Reshaping a nanobody interface with a bacterial cyclophilin-like protein

A tryptophan on a strand of the target is the most distinctive residue of this site, offering a broad ring to pack against and an NH for hydrogen bonding. Around it lie tyrosines, a methionine and short loops. The target is a bacterial protein with a cyclophilin-like domain, and the binder is a 123-residue nanobody. All structures and changes in binding described here were predicted by computation, not measured.

Target sequence: MKLTIGETVLTAALADNSSAKALEAKLKDGPITIQMEDYARMEKVGNLPFRLPTNDQSITTQAGDLILYLGRSFVIYYAPNSWRFTKLGHIEGVTAQELKKILGRGDVTVTLSQD

Starting nanobody: QVQLQESGGGLVQAGGSLRLSCAASGRTSSIKAMGWFRQAPGKEREFVTAILLKYGETNYADSVKGRFTISRDNAKNTAYLQMNSLKPEDTAVYYCAGLRGPPSMYSEYYDYWGQGTQVTVSS

Predicted starting complex, target first:
């Protein structure tokens, strides 16, 4: 899966679960653009235009983790958090510092697309 | 613009029970979850439990599972902590906390904090 943030394109490996497979299936219908808000200078949060099945587990996030929360909230972590979440995937090939810089301060628009 | 006020702390013998309350006032519609942290003398503040206000999902620290129960009353903007089978190790200042985003066991994610209420468990 690709994430487009301004001029930057990142690649994420999708998790092996029904939630990530459902997201991948939705991406076959075209790109998804999400308006995301910054929270706590640790995560970006936005809503998917649809609900996905959940696979909640106790997770401690790493920078680059892609999380589904409550079946519709799409979350990009750039810091650790611990809670019961569904992992959708992980952004490859960036450090936490690089990812934080790419995401920027405040709100961000992220477009999800097929590889 | 959110105020949190704890009540219900006190002195109790080991094996006893206490019920803490946390009342939220002000701009309470922004709060997505409420929880409890505690801090014993000379220790770091630690997560106890939290509840999602809309859906009622809960999480507990392992040290309190099966003994403590969090609940909420959304009409009163209040969270409760029922503490049963109390141990001397539960002695701490208990802080109510609230957050506006996805839930967390980490205090850094919490925007709003109460003043704390002392719980002392005697042996």
């Amino acid at each position: 899966m690709k994430l487009t943030i301004g001029e930057t394109v990142l690649t994420a490996a999708l998790a092996d679960n029904s939630s990530a497979k459902a997201l991948e299936a939705k991406l076959k219908d075209g790109p998804i653009t999400i308006q995301m808000e910054d929270y706590a200078r640790m995560e970006k949060v936005g809503n998917l235009p649809f609900r996905l099945p959940t696979n909640d587990q106790s997770i401690t996030t790493q920078a680059g983790d892609l999380i589904l929360y409550l079946g519709r909230s799409f979350v990009i972590y750039y810091a650790p958090n611990s809670w019961r979440f569904t992992k959708l995937g992980h952004i490859e090939g960036v450090t936490a510092q690089e990812l934080k810089k790419i995401l920027g301060r405040g709100d961000v628009t992220v477009t999800l697309s097929q590889d | 613009q959110v105020q949190l006020q704890e009540s219900g702390g006190g002195l109790v013998q080991a094996g006893g029970s206490l019920r803490l309350s946390c009342a939220a006032s002000g701009r309470t519609s922004s709060i997505k979850a409420m929880g409890w942290f505690r801090q014993a003398p000379g220790k770091e503040r630690e997560f106890v439990t939290a509840i999602l206000l809309k859906y009622g999902e809960t999480n507990y620290a392992d040290s309190v599972k099966g003994r403590f129960t969090i609940s909420r009353d959304n009409a009163k903007n209040t969270a409760y902590l029922q503490m049963n089978s109390l141990k001397p190790e539960d002695t701490a200042v208990y802080y109510c906390a609230g957050l506006r985003g996805p839930p967390s066991m980490y205090s850094e994610y919490y925007d709003y904090w109460g003043q704390g209420t002392q719980v002392t468990v005697s042996s």

Numbering runs sequentially along each chain, without an antibody scheme. At the start, the binder's Phe47, Ala50, Glu57 and Asn59 gathered around target Trp83, while CDR3 reached across target Tyr39, Tyr69 and the stretch from Pro80 to Ser82. Every substitution was made in the binder, and each variant was built on and compared with the current lead, initially this starting design.

The Gly101Arg variant scored far below the starting design. This CDR3 glycine had only grazed target Tyr39. Arginine packed against target Tyr39 and Val45 and formed a salt bridge with Glu37, while binder Pro103 lost contact with target Phe85. The added contacts may have come at the expense of a loop shape that glycine allows.

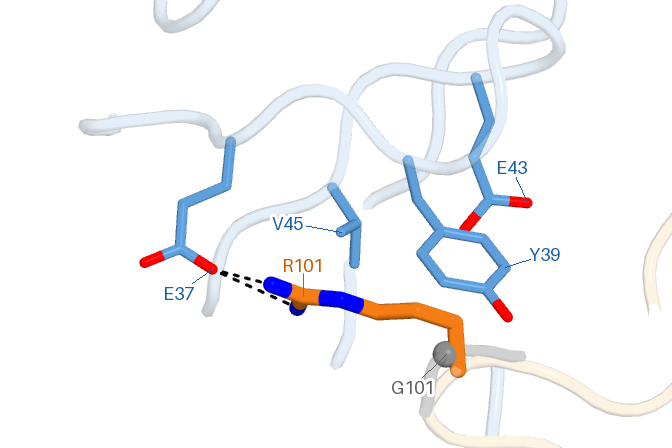
Gly101Arg near target Glu37, Tyr39, Glu43 and Val45, with the old side chain in gray, the new one in orange and target residues in blue. Dashes in these pictures mark polar contacts in a single prediction; only those that persist from model to model count as bonds in the text.

Gly101Tyr was also computed to be very unfavorable. The ring lay against target Tyr69 and Ser73 and hydrogen-bonded to the serine, but binder Glu57 lost its hydrogen bond to target Trp83, and Pro103 again left target Phe85. Similar results from such different side chains suggested that bulk itself was the difficulty.

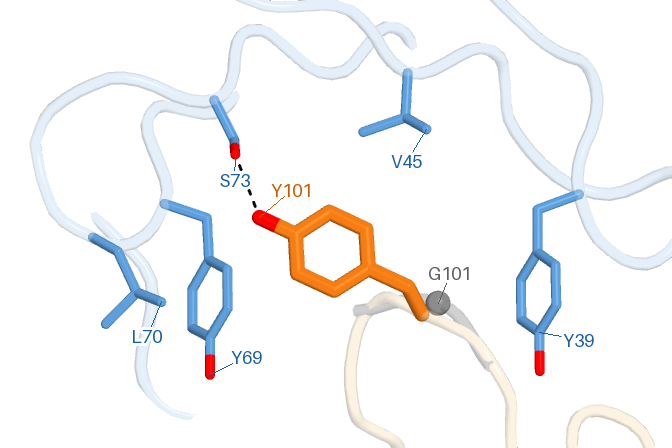
Gly101Tyr with target Tyr39, Val45, Tyr69, Leu70 and Ser73.

With Arg100Ile, predicted affinity was lower. Arginine had rested on target Tyr39 and hydrogen-bonded to it through the backbone, whereas isoleucine scarcely reached it. Binder Tyr109 and Asp111 also stopped packing on that ring, although Pro102 began to. A side chain that branches close to the backbone may have unsettled this part of CDR3.

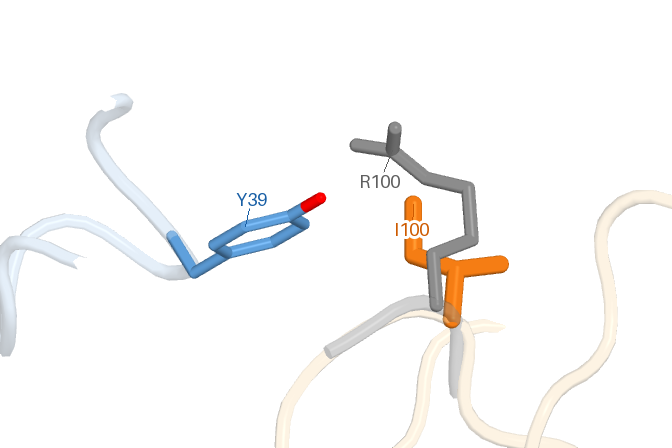
Arg100Ile beside target Tyr39.

Tyr109Ser was expected to be a weaker binder. The tyrosine had covered target Tyr39, Ala40, Met42, Glu43, Tyr77 and Asn81 and hydrogen-bonded to the backbone of Pro80. Serine retained only a backbone hydrogen bond to target Tyr39, so lost packing was the likely cost. A new salt bridge between binder Glu57 and target Arg84 did not compensate.

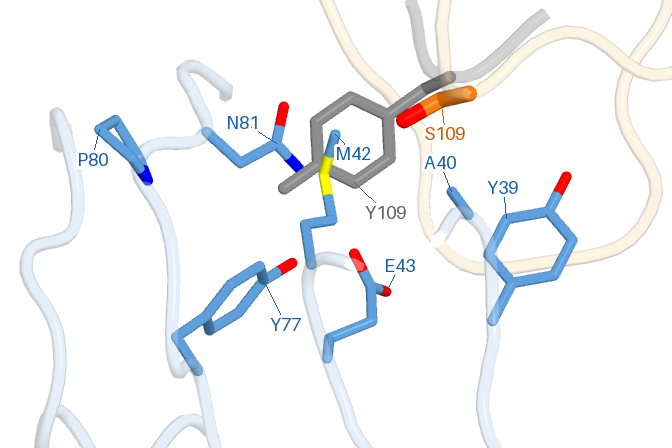
Tyr109Ser among target Tyr39, Ala40, Met42, Glu43, Tyr77, Pro80 and Asn81.

When Ser104Asn and Asp111Asn were combined, the modelled interaction got much weaker. The serine had hydrogen-bonded to target Asn81, and the aspartate to target Tyr39. Both replacements remained polar, yet the variant could not be placed reliably on the target, and neither substitution could be singled out.

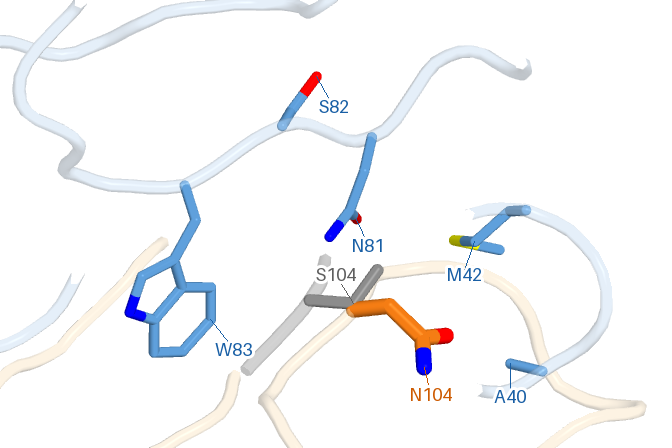
Ser104Asn with target Ala40, Met42, Asn81, Ser82 and Trp83.

A variant carrying Gly101Arg and Met105Glu scored far below the current lead. Arginine now packed on target Tyr39 and Ala40. Glutamate preserved methionine's main-chain hydrogen bond with target Ser82 and its packing on Ser82 and Trp83. Binder Glu57, however, lost its bond to target Trp83 and sat near the like charge of target Asp56. Since Gly101Arg had been very unfavorable alone, this said little about Glu105.

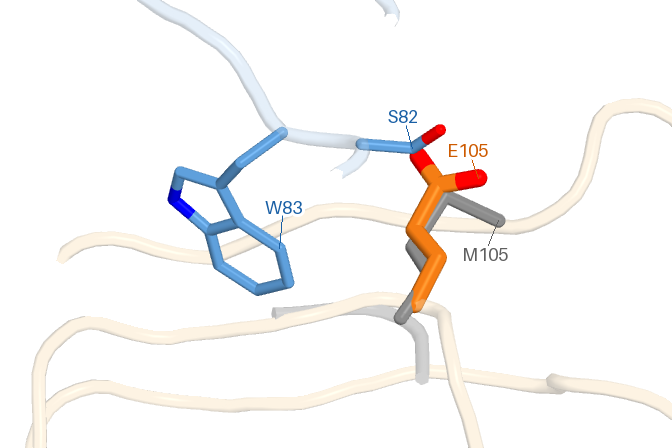
Met105Glu against target Ser82 and Trp83.

Pro102Leu raised predicted affinity and became the current lead. Proline had packed on target Glu43, Val45 and Tyr69. Leucine kept these contacts, reached target Val75 and added a backbone hydrogen bond to Glu43. Unlike proline, it has a backbone NH to donate, and its longer side chain probably filled this largely hydrophobic patch better. The surroundings shifted too: binder Lys32 met target Tyr39 and Glu57 engaged target Tyr69, while Arg100 lost its backbone bond to Tyr39.

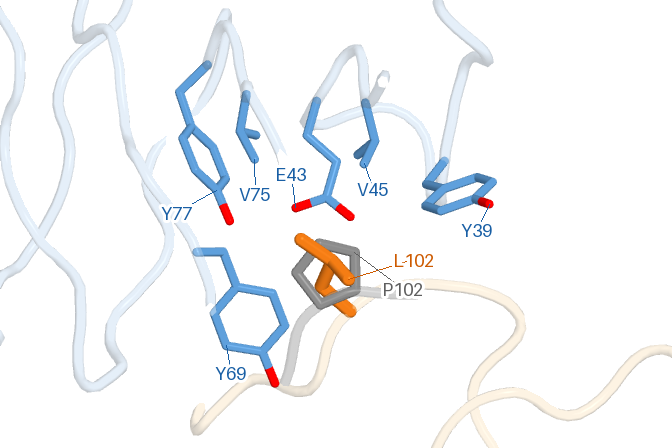
Pro102Leu among target Tyr39, Glu43, Val45, Tyr69, Val75 and Tyr77.

Pro103Phe together with Tyr109Asn was computed to be strongly unfavorable. In the current lead, the proline packed on target Trp83 and made a backbone hydrogen bond to Asn81, while the tyrosine contacted target Met42 and Pro80. The variant had no trustworthy bound structure. Either a changed loop shape or the missing ring at 109 could have contributed.

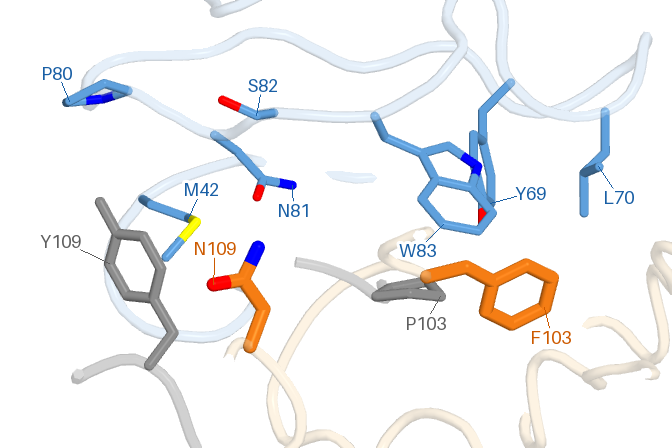
Pro103Phe and Tyr109Asn with target Met42, Tyr69, Leu70, Pro80, Asn81, Ser82 and Trp83.

Asn59Trp with Tyr109Ile was expected to be a much weaker binder. In CDR2, tryptophan touched the same target residues as asparagine had, Trp83 and Arg84. Isoleucine kept the packing on target Met42 but could not make tyrosine's hydrogen bond to the Pro80 backbone. That loss may have mattered, though the contacts did not fully explain so large a drop.

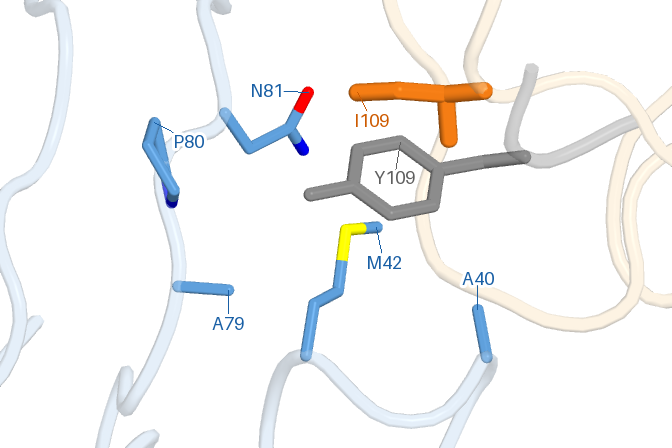
Tyr109Ile near target Ala40, Met42, Ala79, Pro80 and Asn81.

Predicted affinity fell sharply with Leu102Pro and Tyr106Asn. Restoring proline removed the backbone hydrogen bond to target Glu43 and the packing on Val45 and Val75. Tyr106 had lain along target Pro80, Asn81 and Ser82, hydrogen-bonding to the serine, whereas asparagine merely brushed target Met42. The reversal undid an earlier gain, and the uncovered surface at 106 plausibly added to the cost.

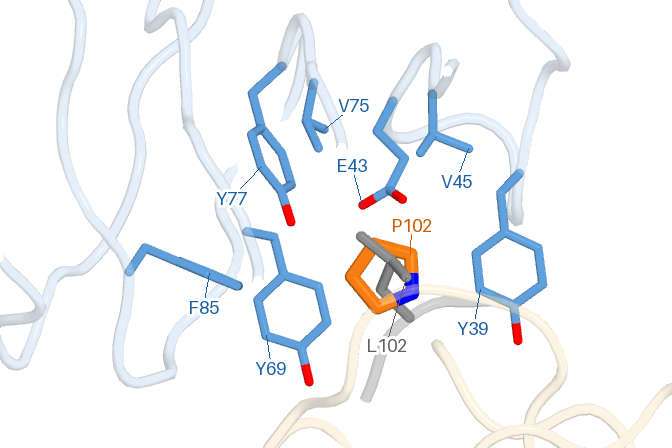
Leu102Pro with target Tyr39, Glu43, Val45, Tyr69, Val75, Tyr77 and Phe85.

Pro103Asp, made alone, scored far below the current lead. No dependable pose emerged to compare with proline's contacts on target Asn81 and Trp83. Proline restricts the backbone and presents a compact nonpolar ring, and a flexible, charged replacement presumably lost both advantages.

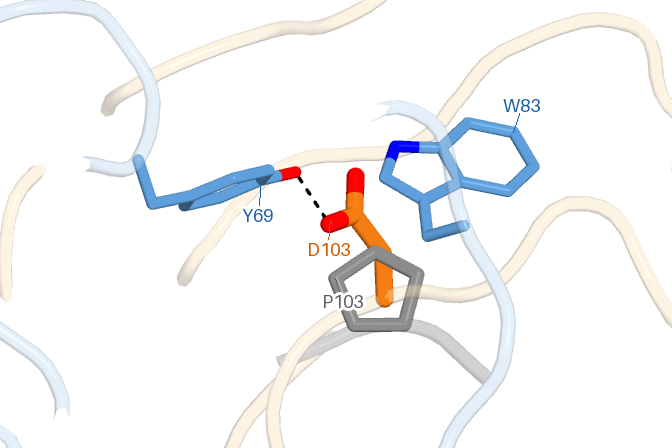
Pro103Asp near target Tyr69 and Trp83.

With Met105Glu and Tyr106Leu, the modelled interaction got stronger, and both were carried into the current lead. Glutamate again kept the main-chain bond with target Ser82 and the packing on Ser82 and Trp83. Leucine packed on target Asn81 and Ser82, giving up tyrosine's hydrogen bond and its contact with Pro80, against which binder Tyr109 now packed. The contacts did not clearly explain the gain, and neither substitution was tested alone.

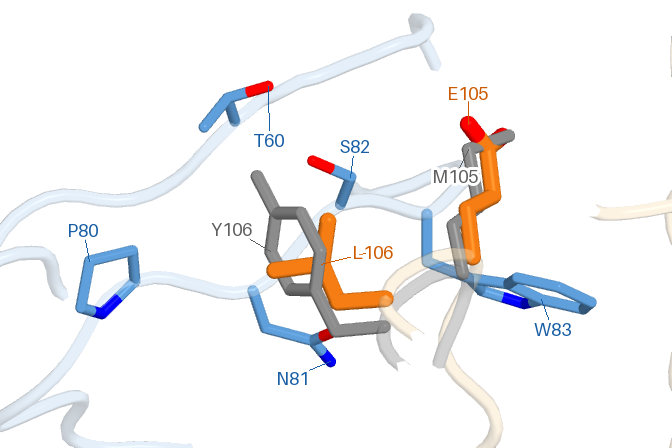
Tyr106Leu and Met105Glu with target Thr60, Pro80, Asn81, Ser82 and Trp83.

Ala50Val paired with Leu106Arg was computed to be unfavorable. Valine still touched target Trp83, but binder Phe47 no longer did, and binder Leu52 left target Tyr69. Arginine traded leucine's packing on target Asn81 and Ser82 for contact with Pro80, including a hydrogen bond to its backbone. Crowding beside the tryptophan and the shift at 106 were both possible causes.

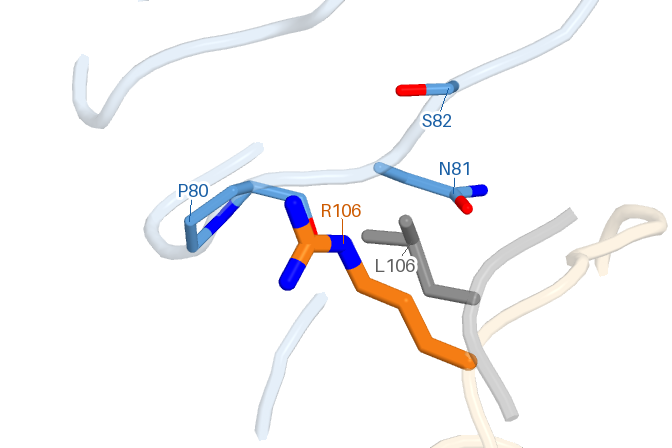
Leu106Arg beside target Pro80, Asn81 and Ser82.

The combination of Pro103Leu and Leu106Val had much lower predicted affinity. The original residues had together contacted target Asn81, Ser82 and Trp83, and their replacements gave no reliable pose. This fitted a need for proline at 103, although the shorter valine might also have contributed.

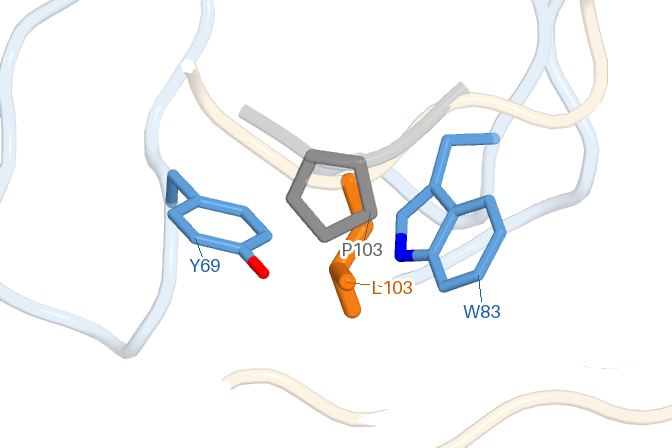
Pro103Leu near target Tyr69 and Trp83.

Tyr55Asn scored below the current lead. The CDR2 tyrosine had packed on target Leu70, which asparagine hardly touched. A small polar amide was probably a poor substitute for an aromatic face against this hydrophobic loop residue.

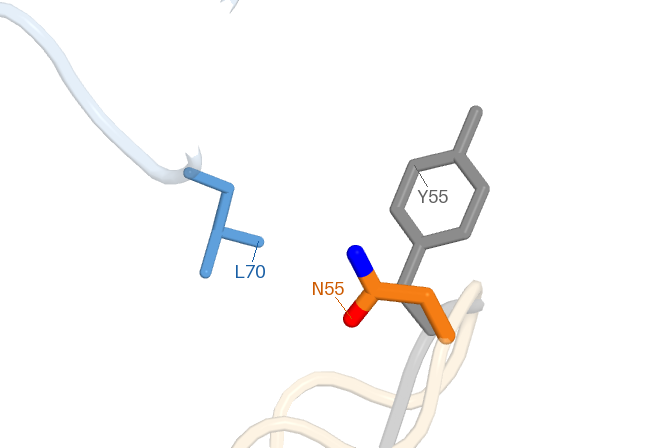
Tyr55Asn beside target Leu70.

For Gly101Phe with Pro103Leu, the modelled interaction got far weaker. Glycine had lain lightly against target Tyr39, Ala40 and Glu43, and proline against Trp83, but the variant's placement was too uncertain to interpret. Both positions had already responded poorly to single substitutions, so either could have been responsible.

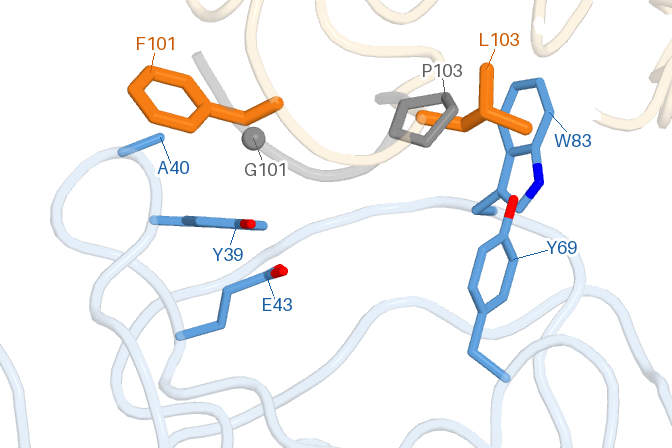
Pro103Leu and Gly101Phe with target Tyr39, Ala40, Glu43, Tyr69 and Trp83.

Tyr109Trp was expected to be a stronger binder and became the current lead. Like tyrosine, tryptophan packed on target Met42 and hydrogen-bonded to the backbone of Pro80, but its other packing moved from Pro80 to Ala79. The larger ring probably fitted this surface better while still supplying a hydrogen-bond donor, a combination that serine, asparagine and isoleucine lacked.

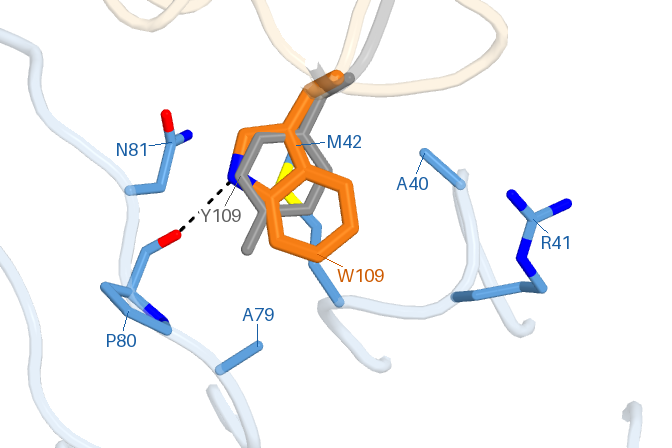
Tyr109Trp among target Ala40, Arg41, Met42, Ala79, Pro80 and Asn81.

The best design overall thus carried Pro102Leu, Met105Glu, Tyr106Leu and Tyr109Trp, all in CDR3. It scored far above the starting nanobody, and its interface was predicted with confidence.

Final nanobody: QVQLQESGGGLVQAGGSLRLSCAASGRTSSIKAMGWFRQAPGKEREFVTAILLKYGETNYADSVKGRFTISRDNAKNTAYLQMNSLKPEDTAVYYCAGLRGLPSELSEWYDYWGQGTQVTVSS

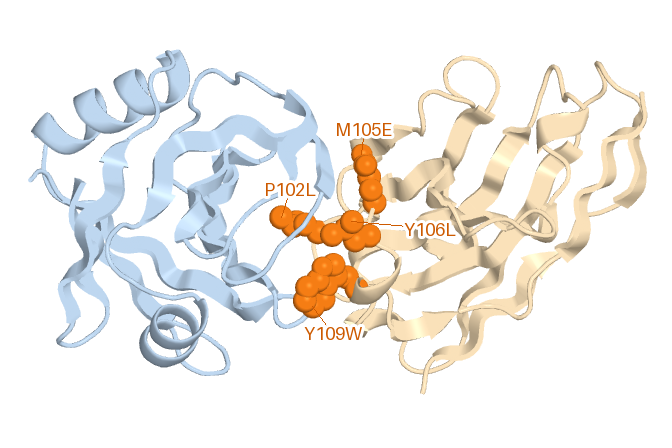
The final complex, with the target in pale blue, the binder in pale orange and side chains that differ from the start as orange spheres.

For this target, the predictions favor a CDR3 with leucine at 102, against target Val45, Tyr69 and Val75, and a large aromatic hydrogen-bond donor at 109, preferably tryptophan, beside target Met42 and Pro80. Between them, they favor keeping Pro103 on target Trp83, with Ser104 bonded to target Asn81 and the backbone of 105 bonded to Ser82. Glu105 and Leu106 are supported as a pair. Gly101 and Arg100 are best retained, as is aromatic Tyr55 on target Leu70. In the final model, binder Phe47, Ala50, Glu57 and Asn59 still surrounded target Trp83, and Asp111 formed a salt bridge with target Arg41.

The predictions argue against bulky residues at 101, replacing the proline at 103, and shrinking the rings at 55 or 109. Larger residues at 50 and 59, and asparagine or arginine at 106, fared poorly only in combinations, so those cautions are less certain.